The target is a bacterial cytoplasmic protein, possibly represented here by a single domain.

Target sequence: MSIHADPVKVAPQMYKALLENQRVRVLEARVKPGVTAPMHSHPGSVVYFLADSKAKFTFPDGKTEVIEAKAGHVMWFDHLAHSVEDLGTHEAHVLIIELKH

Starting minibinder sequence: SSSFSFFANLTAKKMAAYLARFLEALEKGDDAEGLYDDFKKDFGEILQAITGKSPEELDKELKEAFKNPKSALTFLAEFLADFLEANS

Backbone model:
Amino acid sequence: MSIHADPVKVAPQMYKALLENQRVRVLEARVKPGVTAPMHSHPGSVVYFLADSKAKFTFPDGKTEVIEAKAGHVMWFDHLAHSVEDLGTHEAHVLIIELKH
Amino acid sequence: SSSFSFFANLTAKKMAAYLARFLEALEKGDDAEGLYDDFKKDFGEILQAITGKSPEELDKELKEAFKNPKSALTFLAEFLADFLEANS
């Protein structure tokens, strides 16, 4: 899987584009417990957590990071590529606002 | 950027909360018009500062945007982008 893969193309069952224009793309992402979203990338983005979430990110160099957040939390992510495994007991559910410029 | 000022962080949280409410309305097939007054109260002054538009121009645009959840979501996502650019 390419480290520059579009999440909507490589994991359409997990990433849904809600809207897109020249400046932004808004994705809704759902990952079931124990499931891994395969390697994909995002530009710089704001992530709003719609549900309590615990996930393991795996980066192209093989390093990992565990991210834990409560519903309502907001994070900024610089451009990245990663796979995402849901470590939680509930479906991970996030709104991702990708900034194209 | 990777970090925000306290004010910018708090404002981004409020914007994201509205995005979540608009997403819920879109999924349920509800309208977004009930959120118009609350949004205008929370962000009217910030929108005027960022856009340079008069209160009357913004009121018109907000009413149009908030007629349905998809246009409201689009408006807010673009506003968030503008806000982050102005505060980066």

All structures and binding effects described here were computed, and none was measured in an experiment.

## Variant 1: L80→V

Binder L80, in helix 4, lay against the target's strand residues V46 and I97. Shortening it to valine raised predicted affinity, and the edit entered the parent sequence, the best design so far and the basis for each comparison. V80 kept both partners, while binder M15 and L19 gained contact with target Y48, and binder T74 with target L19. Binder K13 lost target V74, and binder A20 lost target Y48. A smaller hydrophobic side chain may have let the helices settle better onto the strands.

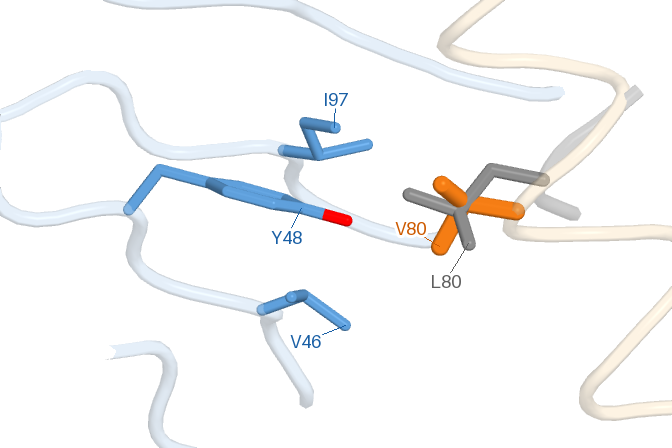
L80→V beside target V46, Y48 and I97, with the old side chain in gray, the new one in orange and target residues in blue. The close-ups each come from a single predicted structure, whose polar contacts are dashed; a bond that most other predictions lack is treated as absent in the text.

## Variant 2: E27→R, T74→S, L84→G

Binder E27, in helix 1, sat near the like-charged target E28, while in helix 4, T74 touched target L19 and L84 touched target W76. Predicted affinity fell sharply, and the edits were dropped. The binder could not be placed reliably. Any relief of charge repulsion may have been outweighed by lost nonpolar surface or by glycine weakening the helix, but these effects could not be separated.

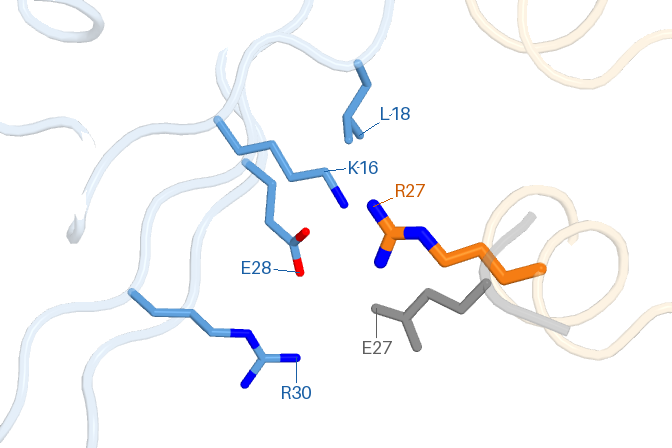
E27→R near target K16, L18, E28 and R30, with the variant overlaid on the earlier pose.

## Variant 3: F4→D, L73→F, E78→D

The binder's loop residue F4, initially against target W76, had no persistent contact in the parent sequence. In helix 4, L73 rested on target L19 and E78 hydrogen-bonded to target N21. This combination brought a large fall in predicted affinity and was discarded. With no dependable binding arrangement to examine, the loss could not be assigned to any one edit.

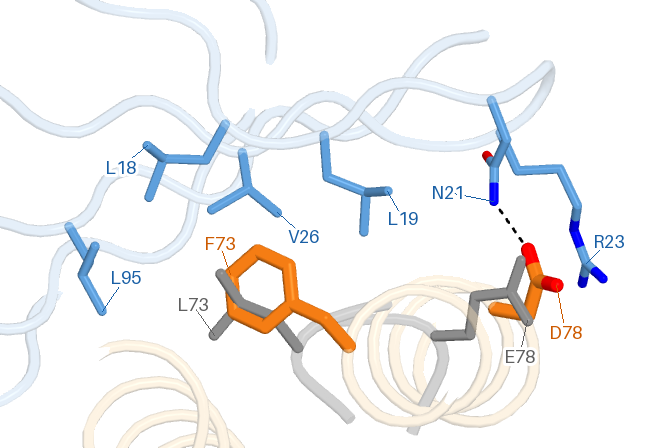
L73→F and E78→D with target L18, L19, N21, R23, V26 and L95.

## Variant 4: S2→I

S2, in the binder's N-terminal loop, had no regular partner on the target. Predicted affinity was essentially unchanged with isoleucine, so the parent sequence stood. I2 reached target F59, but a hydrophobic contact made from a presumably mobile terminus may have been worth little.

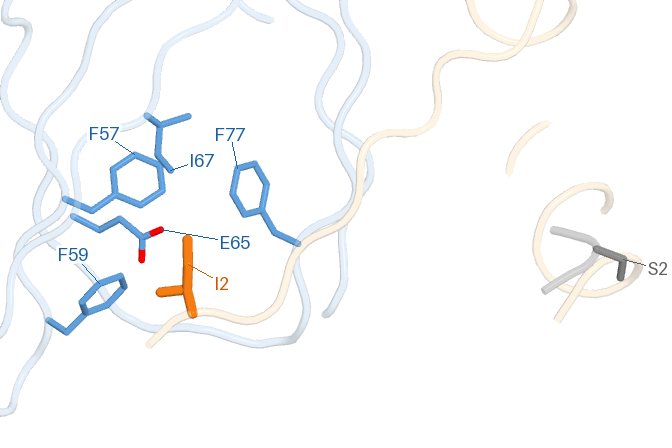
S2→I near target F57, F59 and F77, with the old binder overlaid on the new pose.

## Variant 5: F4→Y, E78→D, A81→I

Binder F4 lacked a lasting contact, E78 bonded to target N21, and A81, in helix 4, only grazed target R23, V24 and L99. Predicted affinity fell steeply, and none of the edits was kept. The binder's position became uncertain. Isoleucine may have crowded a site where alanine just fitted, although this variant also shared two edited positions with variant 3.

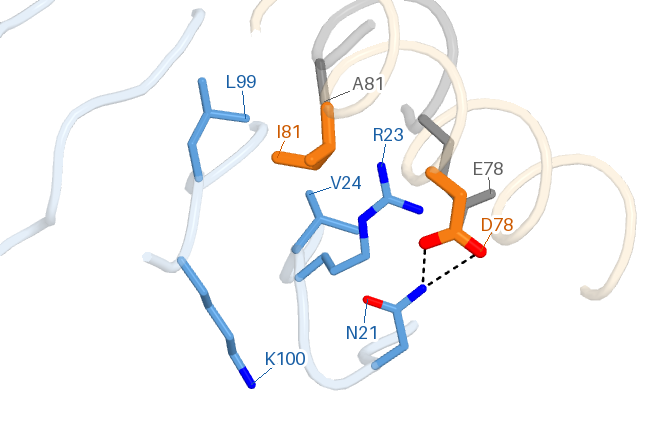
A81→I and E78→D beside target N21, R23, V24 and L99.

## Variant 6: T74→I

Binder T74 lay against target L19. This edit alone caused a large fall in predicted affinity and was rejected. No well-defined complex emerged. Isoleucine is β-branched like threonine but is larger and lacks the hydroxyl, so the position may need threonine's particular size and polarity. That reading would also fit variant 2, where serine was one of the edits.

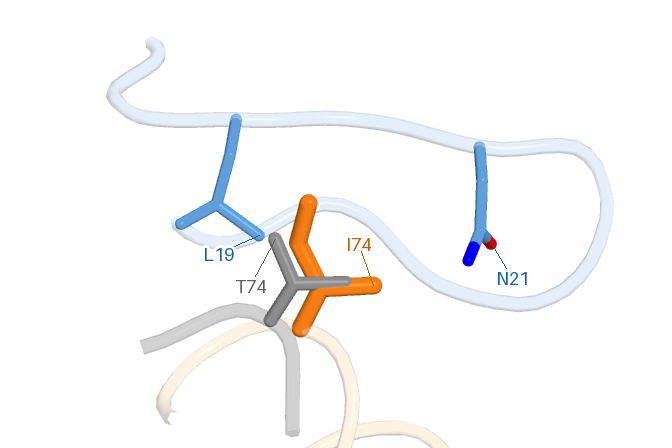
T74→I beside target L19 and N21.

## Variant 7: K70→Y

Binder K70, in helix 4, also leaned on target L19. Tyrosine left predicted affinity about level and was not adopted. Y70 kept that contact and binder F4 regained target W76, but binder T74 lost target L19. The ring probably supplied much the same nonpolar surface as the hydrocarbon stem of lysine.

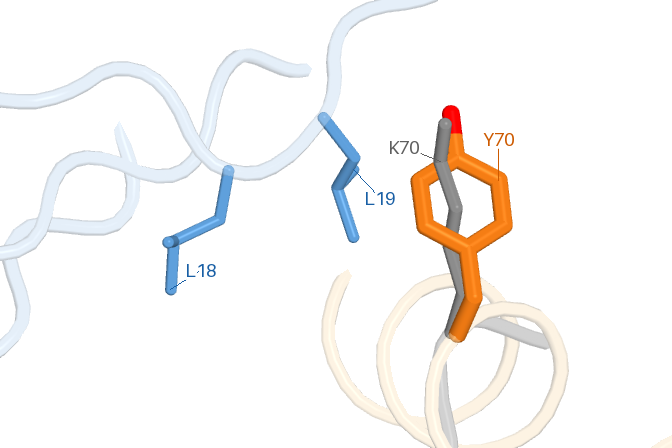
K70→Y next to target L18 and L19.

## Variant 8: E78→M

Binder E78 formed a hydrogen bond with N21 in a target loop. With methionine there, predicted affinity held steady and the parent sequence was retained. M78 settled against target R23 and V24 instead, while binder A77 lost contact with target V24. The hydrogen bond therefore appeared replaceable, perhaps because nonpolar contact compensated for it.

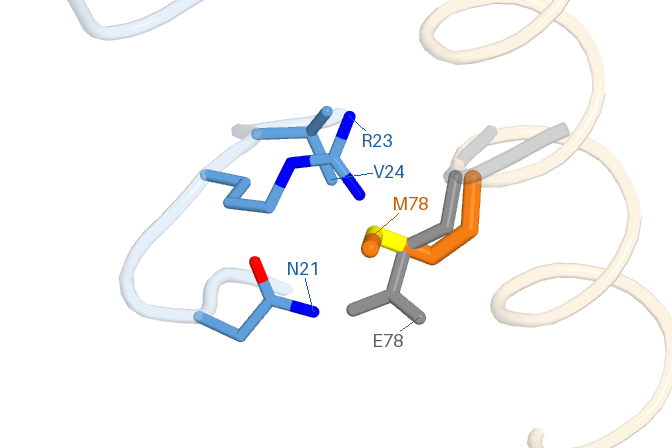
E78→M with target N21, R23 and V24.

## Variant 9: A16→G

Binder A16, in helix 1, made only glancing contact with target Y48 and G72. Predicted affinity rose on removal of its methyl group, and G16 joined the parent sequence. Glycine still only brushed target Y48, and binder A77 lost target I97, so the contacts did not explain the gain. Glycine usually destabilizes a helix, but here it may have allowed a closer approach to the tyrosine.

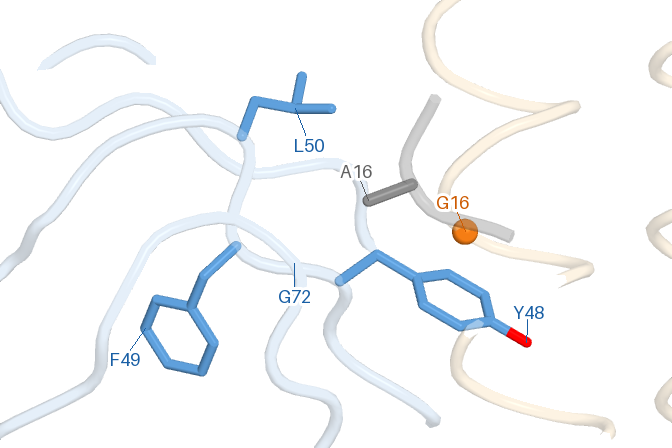
A16→G facing target Y48, F49, L50 and G72.

## Variant 10: S2→I, A8→Q, A12→L

Neither the binder's loop residue S2 nor A8 in helix 1 touched the target consistently, and A12, a turn further along, skimmed target Y48 and V74. Predicted affinity rose markedly, and all three edits were carried forward. L12 lay against target V74 and hydrogen-bonded through its backbone to target Y48. I2 met target W76, Q8 found no stable partner, and binder A77 recovered target I97. Leucine plausibly filled hydrophobic space that alanine had left open, and S2→I alone had been neutral earlier, but this variant did not isolate the source of the gain.

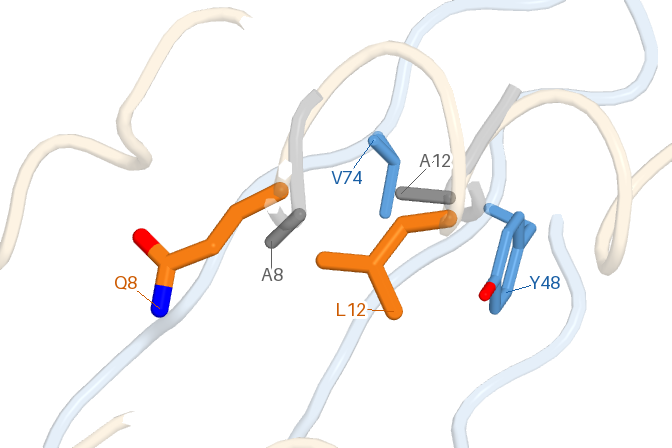
A12→L and A8→Q near target Y48 and V74.

## Variant 11: E45→D, L47→M, K70→H

Binder E45 and L47, in helix 2, had no sustained target contacts, whereas K70 touched target L19. There was no appreciable change in predicted affinity, and the edits were set aside. D45 and M47 likewise found no partners, while H70 hydrogen-bonded to the backbone of target L18. Position 70 seemed able to trade nonpolar contact for a polar one at little cost.

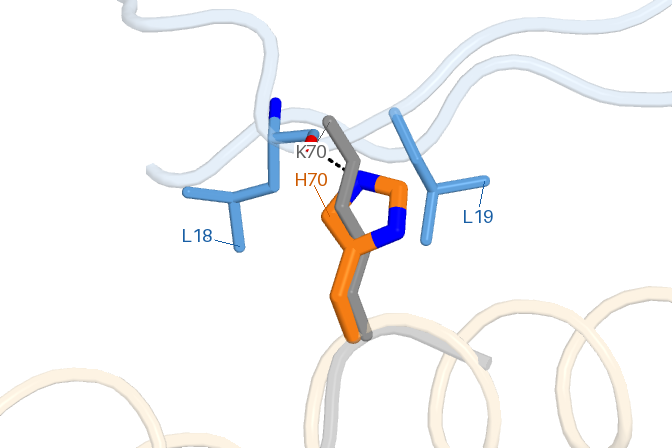
K70→H beside target L18 and L19.

## Variant 12: L12→E

Binder L12 rested on target V74, with its backbone bonded to target Y48. Glutamate produced a steep fall in predicted affinity, so leucine stayed. E12 touched target H73 and V74 and hydrogen-bonded to H73, while binder Q8 and T11 gained hydrogen bonds to the target's V74 backbone and Y48, respectively. However, binder T74 lost target L19, and binder A77 and V80 both lost target I97. A charge on this hydrophobic patch probably disturbed the seating of the whole binder, which the added hydrogen bonds did not offset.

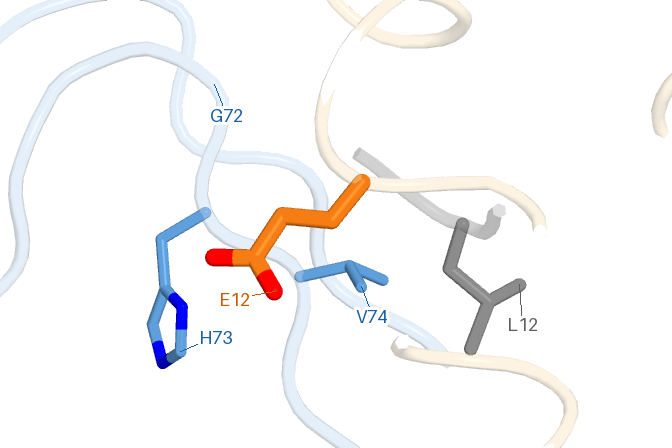
L12→E with target G72, H73 and V74, the old binder overlaid on the new pose.

## Variant 13: Q8→E, A49→K, L73→R

Binder Q8 and A49, the latter in helix 2, had no steady partners, and L73 lay on target L19. Predicted affinity fell a long way, and the parent sequence was kept. E8 and K49 remained unengaged and R73 still reached target L19, but the binder shifted. Its A77 gained contact with target N21 and its E78 paired with target R23, while its F4 lost target V74 and W76 and its L19 lost target Y48. Arginine's charge among nonpolar residues was the likeliest cause, though it was not tested alone.

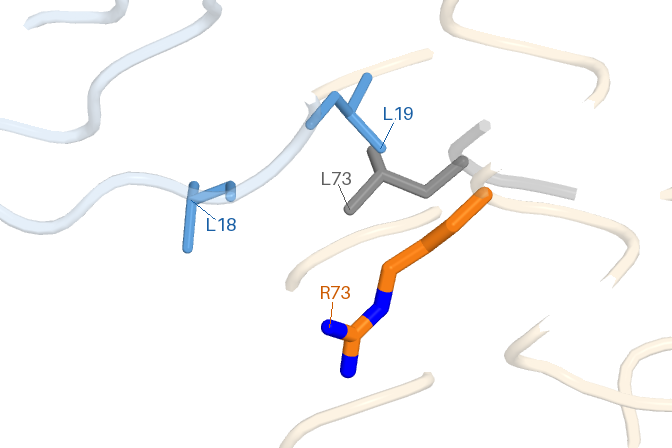
L73→R near target L18 and L19, with the old binder overlaid on the new pose.

## Variant 14: K13→Q

Binder K13, in helix 1, made marginal contact with target G72, H73 and V74. Predicted affinity barely moved with glutamine, which was not retained. Q13 grazed the same residues, suggesting that the positive charge mattered little at this edge of the interface.

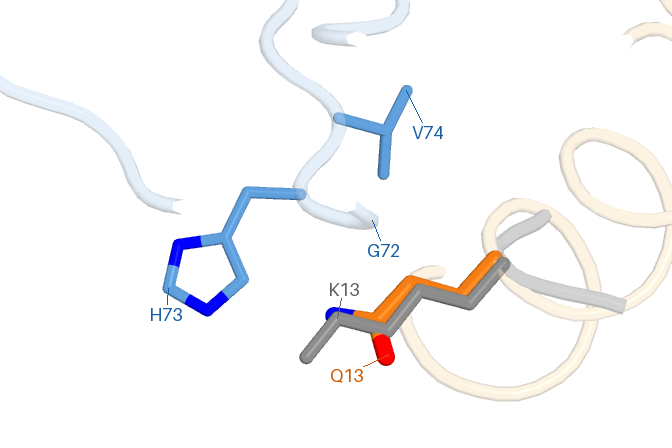
K13→Q alongside target G72, H73 and V74.

## Variant 15: N9→H

Binder N9, also in helix 1, just reached target V74. Histidine made no real difference to predicted affinity, and asparagine remained. H9 brushed target H73 as well as V74, probably too lightly to contribute.

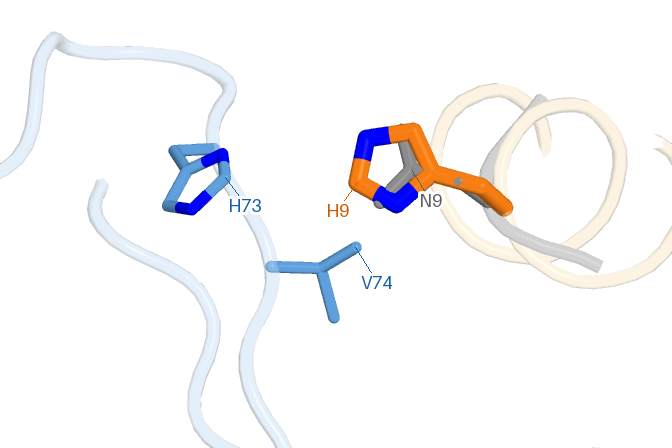
N9→H near target H73 and V74.

## Variant 16: L73→I

Binder L73 sat against target L19. Predicted affinity stayed much the same with its isomer, leaving the parent sequence in place. I73 touched target L19 and V26, binder L19 gained target L95, and binder A77 gained target V24. The site apparently accepted another hydrophobic shape without rewarding the extra contacts.

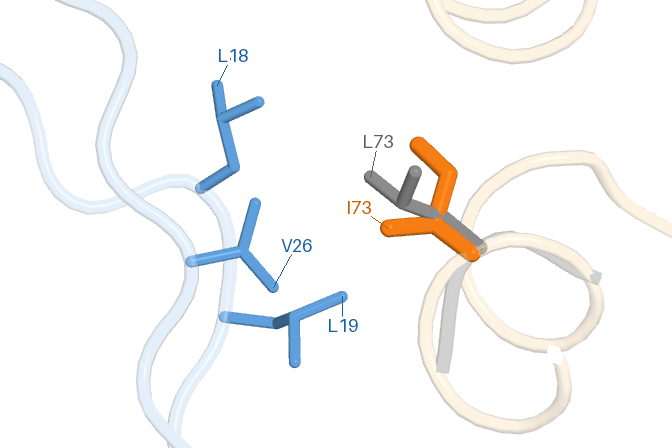
L73→I with target L18, L19 and V26.

## Variant 17: M15→F, K70→E, V80→I

Binder M15, in helix 1, lightly touched target Y48, K70 leaned on target L19, and V80 contacted target V46 and I97. Predicted affinity fell, and the edits were not taken up. F15 still only grazed target Y48, and E70 barely reached target L18 and L19. I80 met target Y48 in place of valine's partners, and binder A77 lost target I97. Extra bulk at position 80 may have lifted helix 4, consistent with valine outperforming leucine, but the other edits could also have contributed.

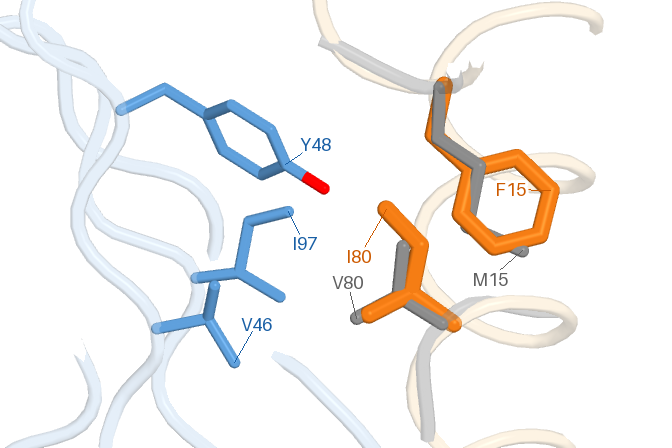
V80→I and M15→F around target V46, Y48 and I97.

## Variant 18: I2→A, A20→S, E78→D

Binder I2 lay on target W76, A20 in helix 1 skimmed target L50, and E78 bonded to target N21. The net effect on predicted affinity was negligible, and the parent sequence did not change. A2 only brushed target W76, although binder S1 gained target F77. S20 stayed marginally in touch with target L50, and D78 preserved the hydrogen bond. This suggested that I2 was not the main source of the gain in variant 10, and that E78→D was unlikely by itself to explain variants 3 and 5.

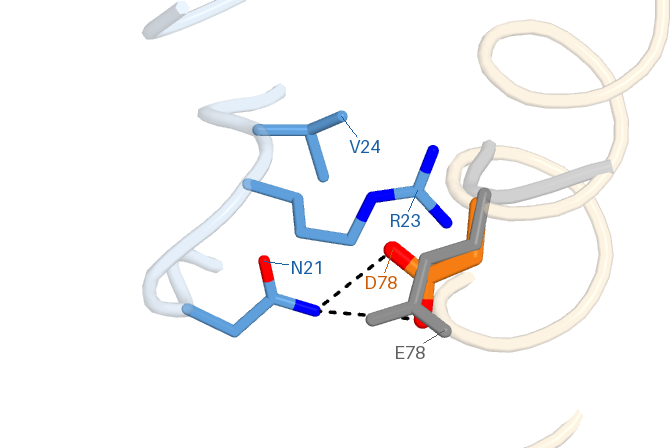
E78→D beside target N21, R23 and V24.

## Variant 19: L73→F

Here the leucine resting on target L19, binder L73, was replaced by an aromatic residue. Predicted affinity neither rose nor fell appreciably, and leucine was kept. F73 contacted target L19 and V26, and binder L84 gained target V46, but binder L23 lost target E28 and L95, and binder A77 lost target I97. The gains and losses may have cancelled. With L73→F and E78→D each tolerated in separate variants, F4→D became the leading suspect in variant 3, although the parent sequence had since changed.

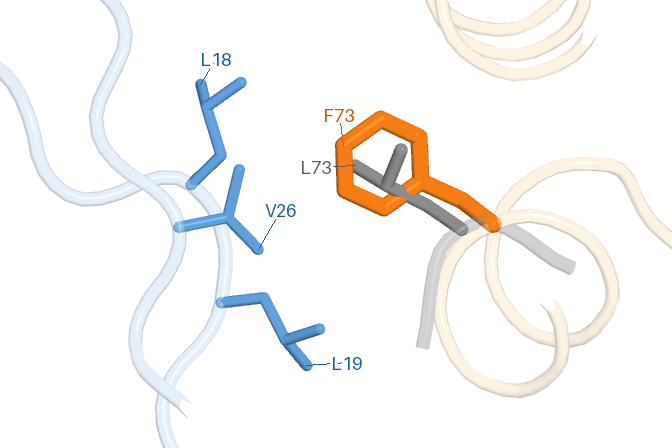
L73→F with target L18, L19 and V26.

## The resulting design

The best design overall was variant 10, which carried S2→I, A8→Q, A12→L, A16→G and L80→V. Its predicted affinity was far above that of the starting design, and its interface was modelled with confidence.

Final sequence: SISFSFFQNLTLKKMGAYLARFLEALEKGDDAEGLYDDFKKDFGEILQAITGKSPEELDKELKEAFKNPKSALTFLAEFVADFLEANS

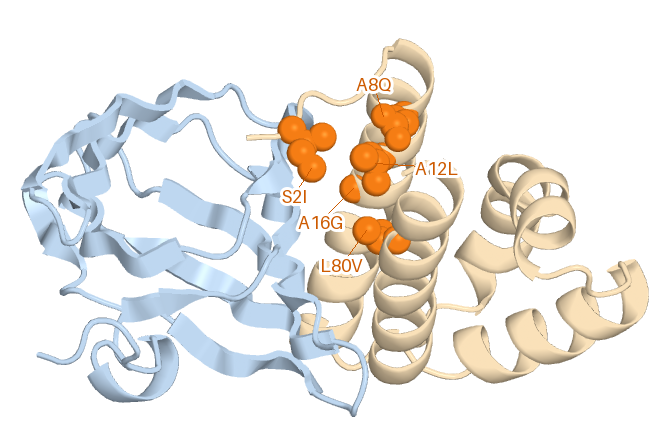
The final complex, with the target in pale blue, the binder in pale orange and side chains that differ from the start as orange spheres.

## What the predictions favor

The predictions favored a close, largely hydrophobic fit of binder helices 1 and 4 against the target's strands. In helix 1, they preferred leucine at position 12 against target V74 and glycine at 16 opposite target Y48. Binder L19 also covered target Y48, and binder L23 contacted target L18, E28 and L95, though neither was varied. In the N-terminal loop, F4 lay across target V74, M75 and W76. It appeared worth keeping, although it was only ever replaced alongside other edits.

In helix 4, the predictions favored compact valine at position 80 against target V46 and I97, and threonine at 74 against target L19. Position 73 accepted leucine, isoleucine or phenylalanine. Binder A77 on target I97, L84 on target W76 and a salt bridge from D82 to target R23 completed this side, with their individual contributions untested. Binder positions 2, 9, 13, 70 and 78 were more permissive.

The clearest changes to avoid were glutamate at binder position 12 and isoleucine at 74. Arginine at 73, added bulk at 80 or 81, and glycine at 84 were also suspect, on evidence from combined edits. Additional hydrogen bonds or peripheral contacts did not reliably raise predicted affinity, which seemed to depend more on side chains of the right size over the target's nonpolar surface.